The binder covers a patch of the target where a β-strand and nearby loops lie alongside helices, a surface that mixes hydrophobic side chains with charged ones. The target is a DUF2007 domain-containing protein from a Chitinophagaceae bacterium, and the sequence used may be just one domain of it.

Target sequence: MDTHHSGETAEVAGIFNDTVEAGVAQNKLAEAGIESFVHDENVLGMNPLGGVKLKVFSKDLALAKKILQEEK

The binder is a nanobody, numbered sequentially along its chain, with three variable loops called CDR1, CDR2 and CDR3.

Starting design: QVQLQESGGGLVMTGGSLRLSCAVSGRTISDLHVAWFRQAPGKEREFVSGMLGASGSTYSADSVKDRFTISRDKTKNTVYLQMNSLKPEDTAVYYCAATDLFLSFGVTSEENFQYWGQGTQVTVSS

Structure prediction before any mutation:
Amino acid sequence: MDTHHSGETAEVAGIFNDTVEAGVAQNKLAEAGIESFVHDENVLGMNPLGGVKLKVFSKDLALAKKILQEEK
Amino acid sequence: QVQLQESGGGLVMTGGSLRLSCAVSGRTISDLHVAWFRQAPGKEREFVSGMLGASGSTYSADSVKDRFTISRDKTKNTVYLQMNSLKPEDTAVYYCAATDLFLSFGVTSEENFQYWGQGTQVTVSS
């Protein structure tokens, strides 16, 4: 459920195996001042291999992608 | 606009080798996660091998991990799939796919890939 719906769209920055991995990535983004949200669309079993999505506001998307793609 | 073009498919004998190429235009392959998928007749499309864009780290499905190698040539902006020790079970249409999303190892669902080639046929005969 999106909590920062002020006309901005939430965009997928990365996809992870589980919410623990996504949480680690959220901490990385938070260190850079980027707010993020976790969505698990696999709850209904409709997309079991799709992973856990980590979303950011569109204004942060480019930087978030760079941060997540850094090694470690 | 990102476009992917596969080539290198064909007919090969059991035990033979082929190298598939995926030429990428519109974006540098260093900014993309590129993977190979395949679809045999009557089966769902399945993940074969992938490469993370920034690190160049690779991973492959268990069924091919000791026979297929994914690699790239940044100067040609091209990703390759070297297929050795081919078996009739490897017969399929092979697709190149790409995304600029971060994907953890083990995230192999085709829905996570934004860009797709048209496919190239590989046929392995007895």

Every structure and binding outcome here is computed, and none is measured. Each candidate is made from the running best and compared with it, beginning with the starting design.

## Candidate 1: L101I

Leu101 sits in the binder's CDR3. Its contacts are unknown, because the starting design has no reliable placement on the target. On this prediction, L101I would make binding stronger, and it is carried forward.

The binder now settles with Ile101 against the target's strand residues Val12, Gly14 and Ile15. Isoleucine branches closer to the backbone than leucine and favors extended conformations, which may help CDR3 lie along that strand.

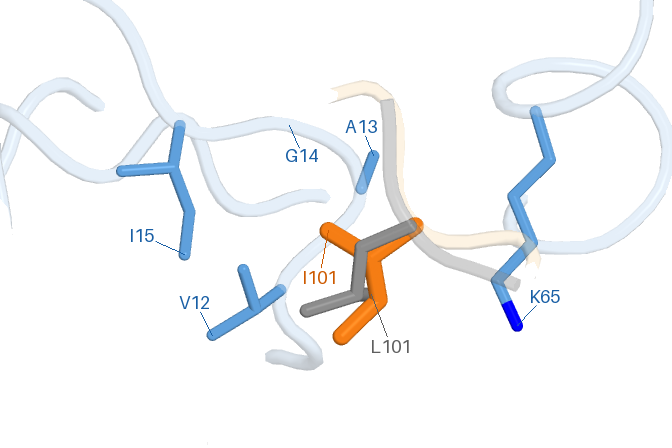
L101I near target Val12, Gly14 and Ile15, with the old side chain gray, the new one orange and target residues blue. These views use one predicted model apiece and draw its polar contacts as dashes; the text goes by what most predictions agree on, which may be fewer bonds.

## Candidate 2: F102Y + N112D

In CDR3, Phe102 forms backbone-to-backbone hydrogen bonds with target Ala13 and Ile15, and rests against target Phe16, Leu68 and Gln69. Binder Asn112 touches target Ile15. This variant is predicted to bind about as well as the running best, which stays.

Tyr102 keeps all those contacts, and Asp112 adds a salt bridge to target Lys53. The changes may each matter little, or may offset one another.

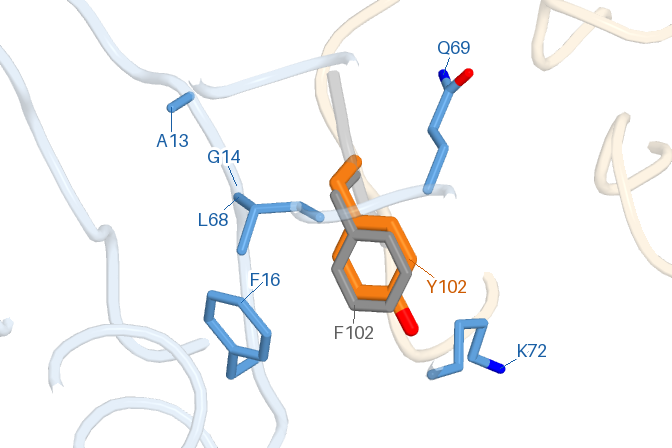
F102Y beside target Ala13, Phe16, Leu68 and Gln69.

## Candidate 3: I101R + E111D

Binder Ile101 lies on target Val12, Gly14 and Ile15, while binder Glu111, also in CDR3, forms a salt bridge with target Lys53. The variant is predicted to perform far worse than the running best.

No dependable complex emerges. Arginine brings charge to a nonpolar contact, and the shorter aspartate may not reach the lysine. Either could be responsible.

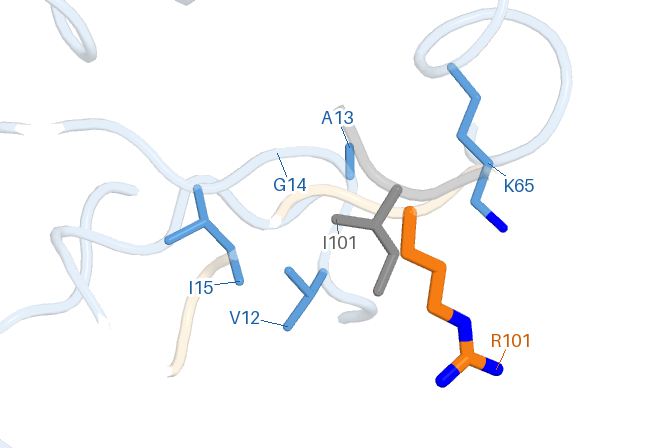
I101R laid onto the earlier design's pose, near target Val12, Gly14 and Ile15.

## Candidate 4: L103Y + N112F

Both CDR3 residues, Leu103 and Asn112, lean on target Ile15. The binder with L103Y + N112F is expected to underperform the running best.

Its placement becomes uncertain. Two large rings might crowd Ile15, though their separate effects are unknown.

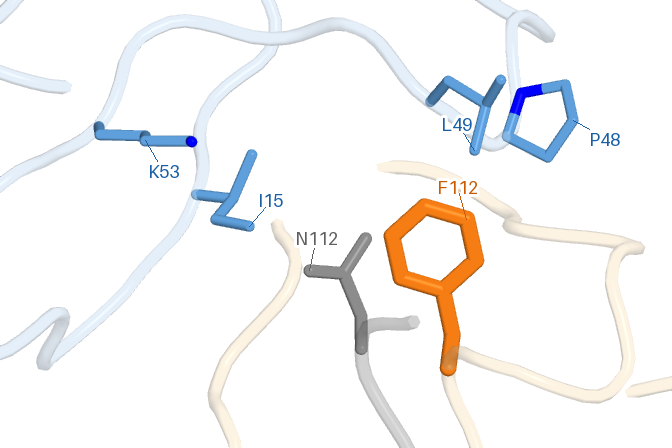
N112F near target Ile15, Leu49 and Lys53.

## Candidate 5: I101A + V107D

Binder Ile101 covers the target strand, and Val107 in CDR3 only grazes target Ile15. Set against the running best, this variant's computed binding is far inferior.

The binder finds no settled position. Alanine removes most of a hydrophobic contact and aspartate puts charge near Ile15, so both plausibly cost something.

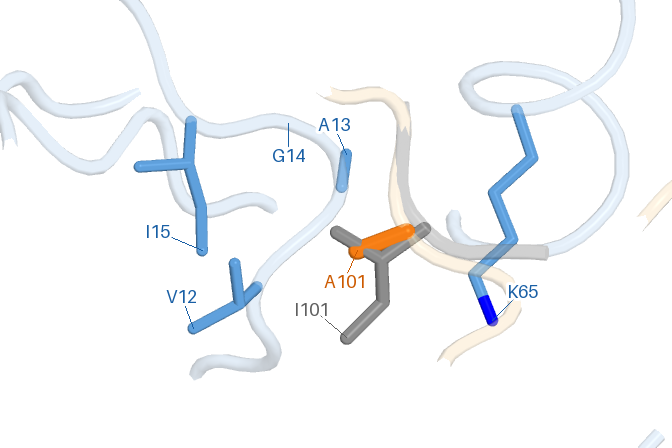
I101A beside target Val12, Gly14 and Ile15.

## Candidate 6: A54M + F102H

Ala54 in the binder's CDR2 brushes target Gln69, and binder Phe102 nestles against target Phe16, Leu68 and Gln69. On this prediction, the pair would make binding weaker.

No convincing pose results. Histidine is smaller and more polar than the two rings tolerated at 102, which may suit this site poorly, but methionine's added bulk could also interfere.

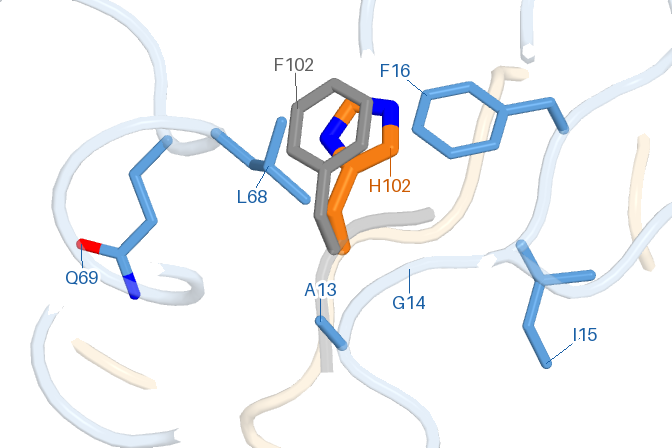
F102H near target Phe16, Leu68 and Gln69.

## Candidate 7: D31Y

Asp31 in the binder's CDR1 makes glancing contact with target Gln69. The D31Y variant is predicted to bind less avidly than the running best.

Tyr31 holds no lasting contact with the target. Losing so light a touch does not readily explain the decline.

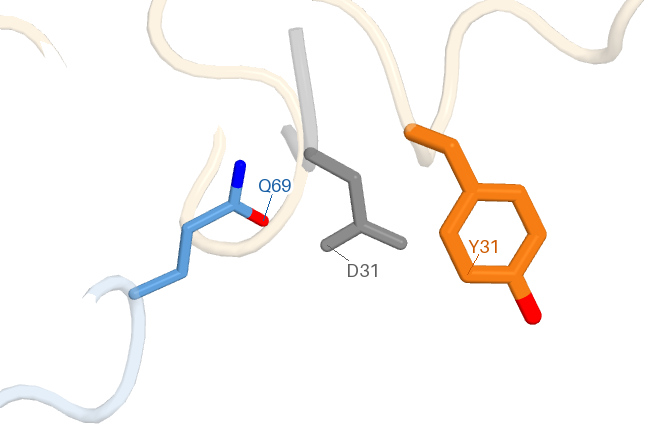
D31Y shown with target Gln69.

## Candidate 8: R27K

Arg27 in CDR1 has no persistent contact with the target. In the prediction, R27K performs on par with the running best and is not kept.

Lys27 is equally unengaged, as one might expect when the charge is preserved and the position lies off the interface.

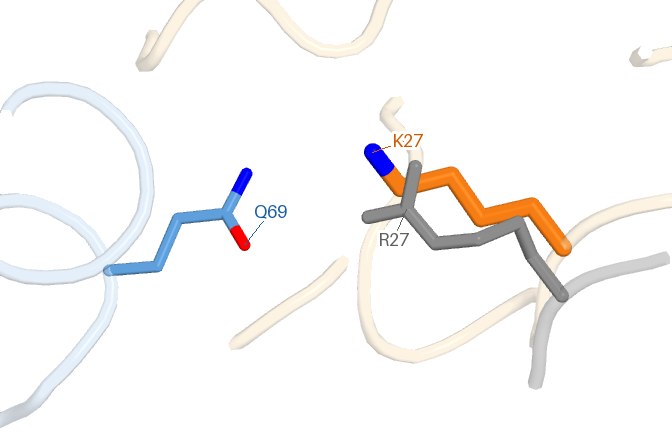
R27K shown with target Gln69.

## Candidate 9: D31L + L103N

Binder Asp31 skims target Gln69, and binder Leu103 sits against target Ile15. The binder with both substitutions is predicted to underperform the running best by a wide margin.

It cannot be placed reliably. Polar asparagine is probably a poor partner for Ile15, although Leu31 may share the blame.

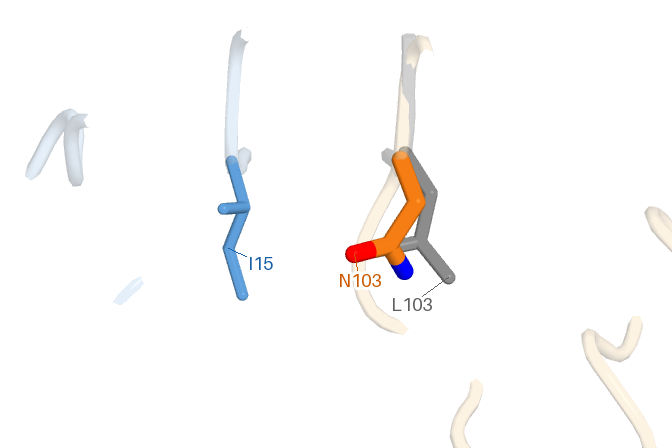
L103N beside target Ile15.

## Candidate 10: R27L + D31S

In CDR1, Arg27 makes no regular target contact and Asp31 just reaches target Gln69. This variant's modelled binding is about the same as that of the running best, which stays.

Leu27 remains unengaged, and Ser31 keeps the light touch on Gln69. Neither original charge seems essential.

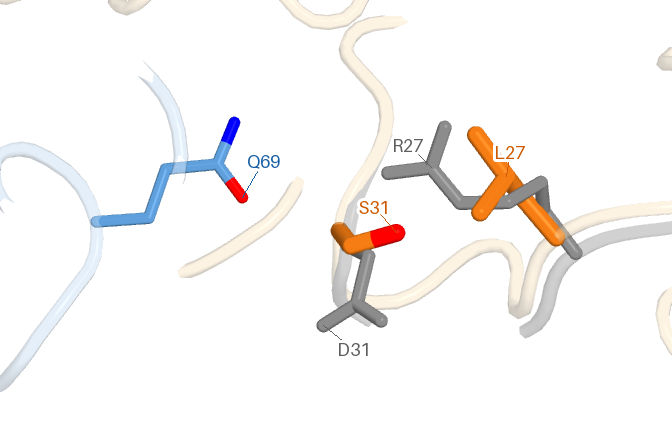
R27L and D31S shown with target Gln69.

## Candidate 11: L103F + N112G

Binder Leu103 and Asn112 both contact target Ile15. On this prediction, L103F + N112G would make binding little different, and the running best is unchanged.

Phe103 maintains the packing on Ile15, while Gly112 hardly reaches it. Binder Glu111 also comes near target Glu41, an unfavorable pairing of like charges. A ring evidently can fit at 103, so bulk there is unlikely to be the whole explanation for candidate 4.

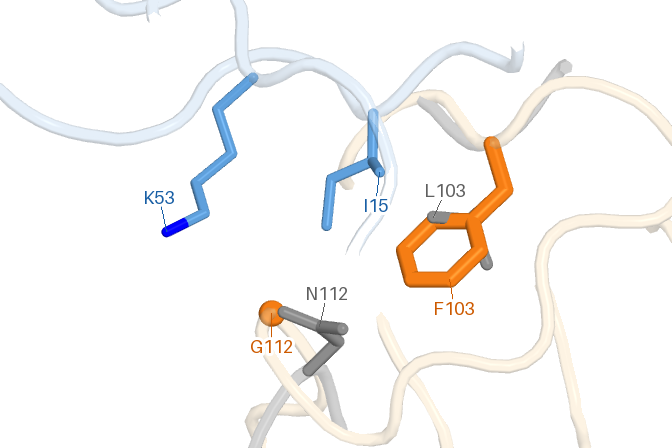
L103F and N112G near target Ile15 and Lys53.

## Candidate 12: V107Y + S109A

In CDR3, Val107 has only marginal contact with target Ile15, and Ser109 has no consistent partner on the target. This variant is predicted to bind more avidly than the running best, and both substitutions are carried forward.

Tyr107 lies against target Ile15 and reaches Gly50 in a target loop, while Ala109 stays out of contact. The ring's broader coverage is a plausible reason, though neither substitution is tested alone.

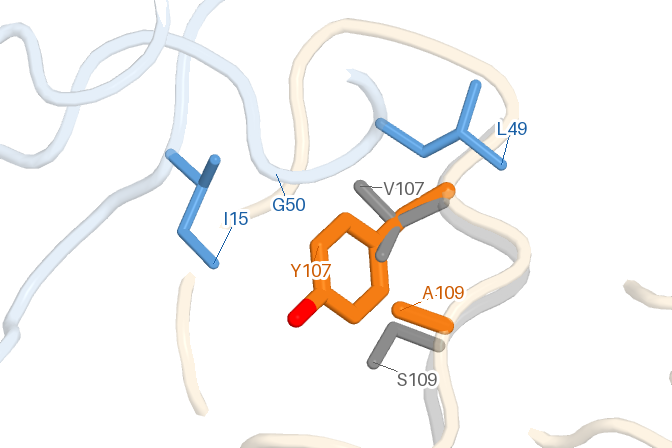
V107Y and S109A near target Ile15, Leu49 and Gly50.

## Candidate 13: A54G + N112D

Binder Ala54 now has no stable target contact, and binder Asn112 rests on target Ile15. The variant is predicted to perform better than the running best and replaces it.

Asp112 keeps the Ile15 contact and forms a salt bridge with target Lys53, while Gly54 stays clear of the target. Complementary charge may help, but the same bridge brings no net gain in candidate 2. Gly54 or the changed background could therefore matter too.

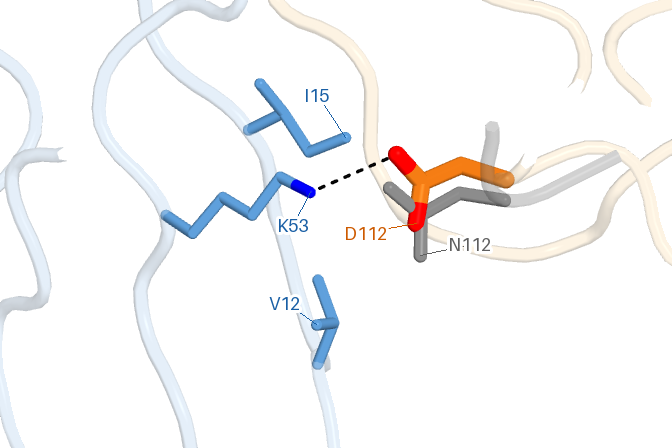
N112D beside target Val12, Ile15 and Lys53.

## Candidate 14: I101N

Binder Ile101 still sits over target Val12, Gly14 and Ile15. The binder with I101N is expected to fall far short of the running best.

The complex loses its defined pose, this time through a single substitution. An amide probably pays to shed its water against this nonpolar patch and gains little in return. Polarity is not the whole story at 101, since the starting leucine also does less well than isoleucine.

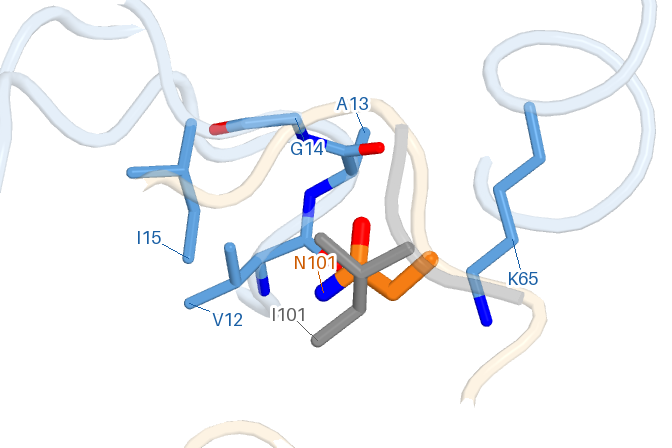
I101N laid onto the earlier design's pose, near target Val12, Gly14 and Ile15.

## Candidate 15: S104T + Y107F

Ser104 in CDR3 pairs its backbone with that of target Ile15 and touches target Phe16. It also hydrogen bonds to target Glu21 and the backbone of target Asn17. Binder Tyr107 contacts target Ile15 and Gly50. Against the running best, the variant's computed binding is far inferior.

No trustworthy placement remains. Threonine's extra methyl may disturb the close-fitting hydrogen bonds, or Tyr107's lost hydroxyl may matter. Substitutions that look conservative need not be harmless.

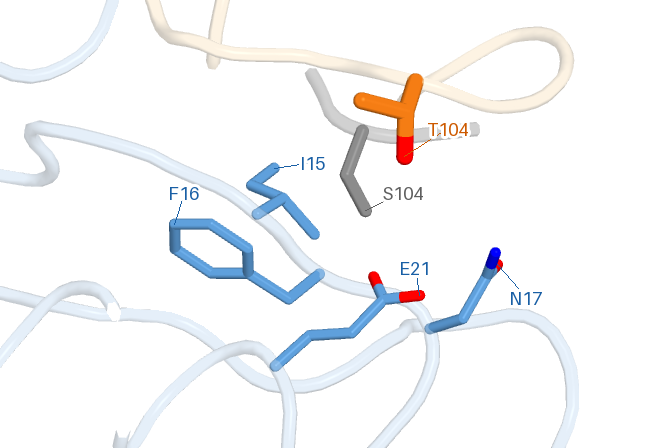
S104T among target Ile15, Phe16, Asn17 and Glu21.

## Candidate 16: H33T

His33 in CDR1 makes no sustained contact with the target. On this prediction, H33T would make binding weaker.

Thr33 grazes target Gln69, and binder Ser55 meets target Glu71. In CDR3, Ser104 trades its hydrogen bond to the backbone of target Asn17 for another with the same residue, and Phe105 loses its packing against target Ile15 and Phe16. The cost therefore seems indirect, arising from a shift in how CDR3 sits.

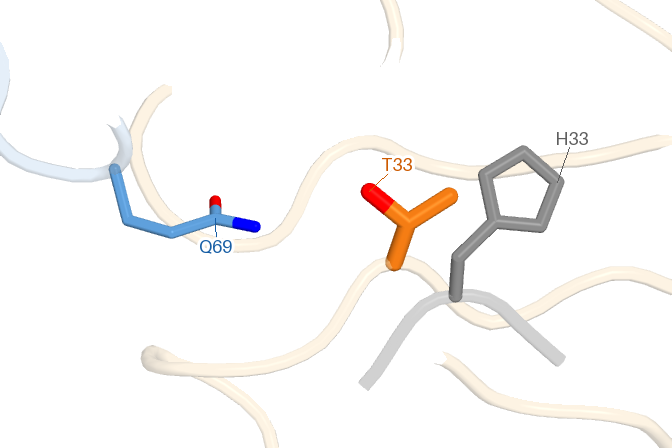
H33T shown with target Gln69.

## Candidate 17: D100G

Asp100 in CDR3 lies against Lys65 on a target helix and forms a salt bridge with it. The D100G variant is expected to bind far less avidly than the running best.

The binder's position is no longer well defined. Glycine removes the charge pair and loosens the backbone just before the strand contacts, and both effects may contribute.

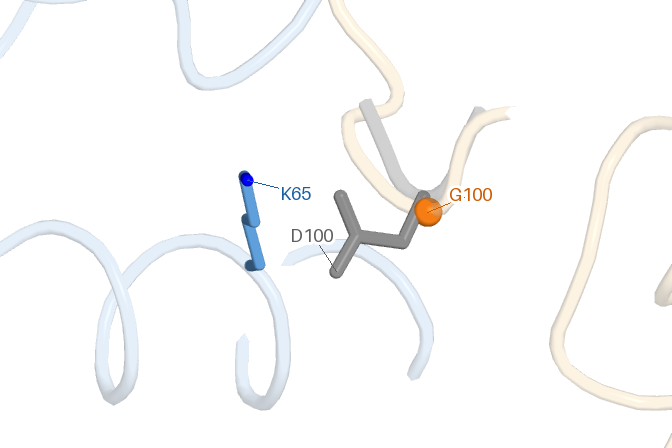
D100G laid onto the earlier design's pose, beside target Lys65.

## Candidate 18: I101M + F102L

Binder Ile101 covers target Val12, Gly14 and Ile15. Its neighbor Phe102 bonds to the target strand's backbone and contacts target Phe16, Leu68 and Gln69. The variant is predicted to perform far worse than the running best.

No reliable pose is found, although both new residues are hydrophobic. Shape probably matters at one or both positions, since methionine lacks isoleucine's branch and leucine lacks a flat ring.

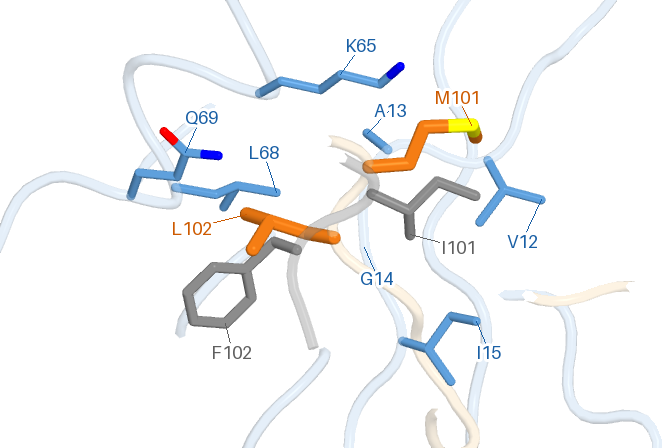
I101M and F102L laid onto the earlier design's pose, near target Val12, Ile15, Phe16 and Leu68.

## Candidate 19: H33T + G53A

Neither binder His33 in CDR1 nor binder Gly53 in CDR2 keeps a regular contact with the target. The binder with H33T + G53A is predicted to outbind the running best, and both substitutions are kept.

Thr33 has no lasting contact, and Ala53 lightly touches target Gln69. Because H33T alone does worse on the same background, adding G53A is what turns the result around, though its effect without Thr33 is unknown. So faint a contact explains little, and alanine may instead steady CDR2 and the neighboring loops.

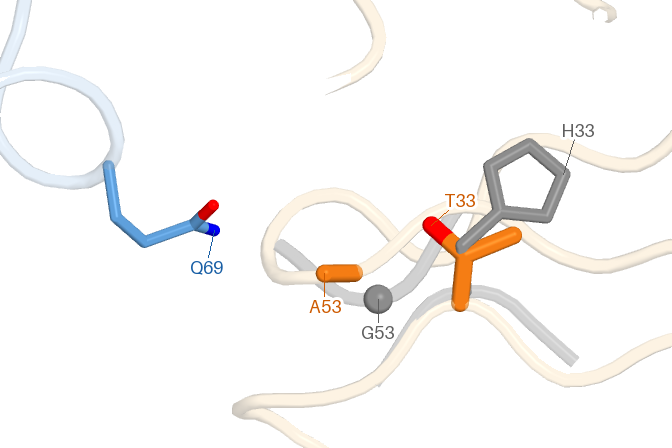
H33T and G53A shown with target Gln69.

## What this target wants from a binder

Candidate 19 is the best design overall, carrying H33T + G53A + A54G + L101I + V107Y + S109A + N112D. Its predicted binding is far better than that of the starting design, and its interface is modelled with confidence.

Final design: QVQLQESGGGLVMTGGSLRLSCAVSGRTISDLTVAWFRQAPGKEREFVSGMLAGSGSTYSADSVKDRFTISRDKTKNTVYLQMNSLKPEDTAVYYCAATDIFLSFGYTAEEDFQYWGQGTQVTVSS

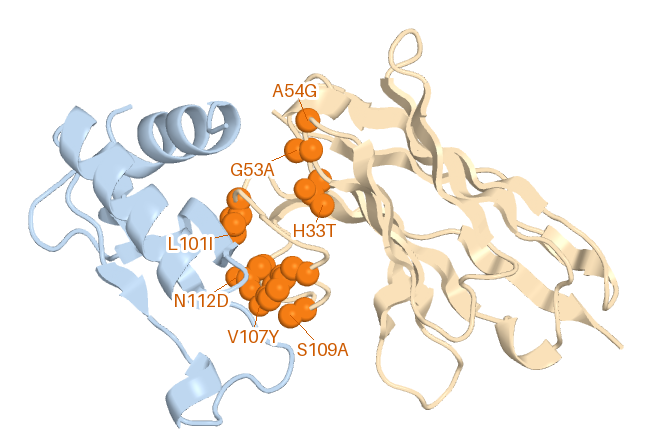
The whole final complex, with the target pale blue, the binder pale orange and side chains that differ from the start as orange spheres.

The predictions favor a CDR3 that lies along the target strand, with the backbones of binder Phe102 and Ser104 hydrogen bonded to it at Ala13 and Ile15. Target Ile15 is the hub, also touched by binder Ile101, Leu103, Phe105, Tyr107 and Asp112.

Among binder side chains, they favor isoleucine at 101 over everything else tried, and phenylalanine or tyrosine at 102 against target Phe16, Leu68 and Gln69. Position 103 accepts leucine or phenylalanine, while the small Ser104 supplies hydrogen bonds to target Asn17 and Glu21. Phe105, never varied, covers target Ile15, Phe16, Asn17 and Gly51. Tyrosine is favored at 107, although its Gly50 contact is absent from the final complex. Two acids complete the interface: binder Asp100 pairs with target Lys65 and, with less certain benefit, binder Asp112 pairs with target Lys53.

The predictions argue against removing Asp100 or making 101 polar. With less certainty, because these substitutions come in pairs, they also disfavor polar residues at 103, charge at 107, histidine or leucine at 102, and added bulk at 104. CDR1 and CDR2 contribute little direct contact, yet Tyr31 and Thr33 without Ala53 are both disfavored, so changes in these loops are best judged together with the CDR3 contacts they may support.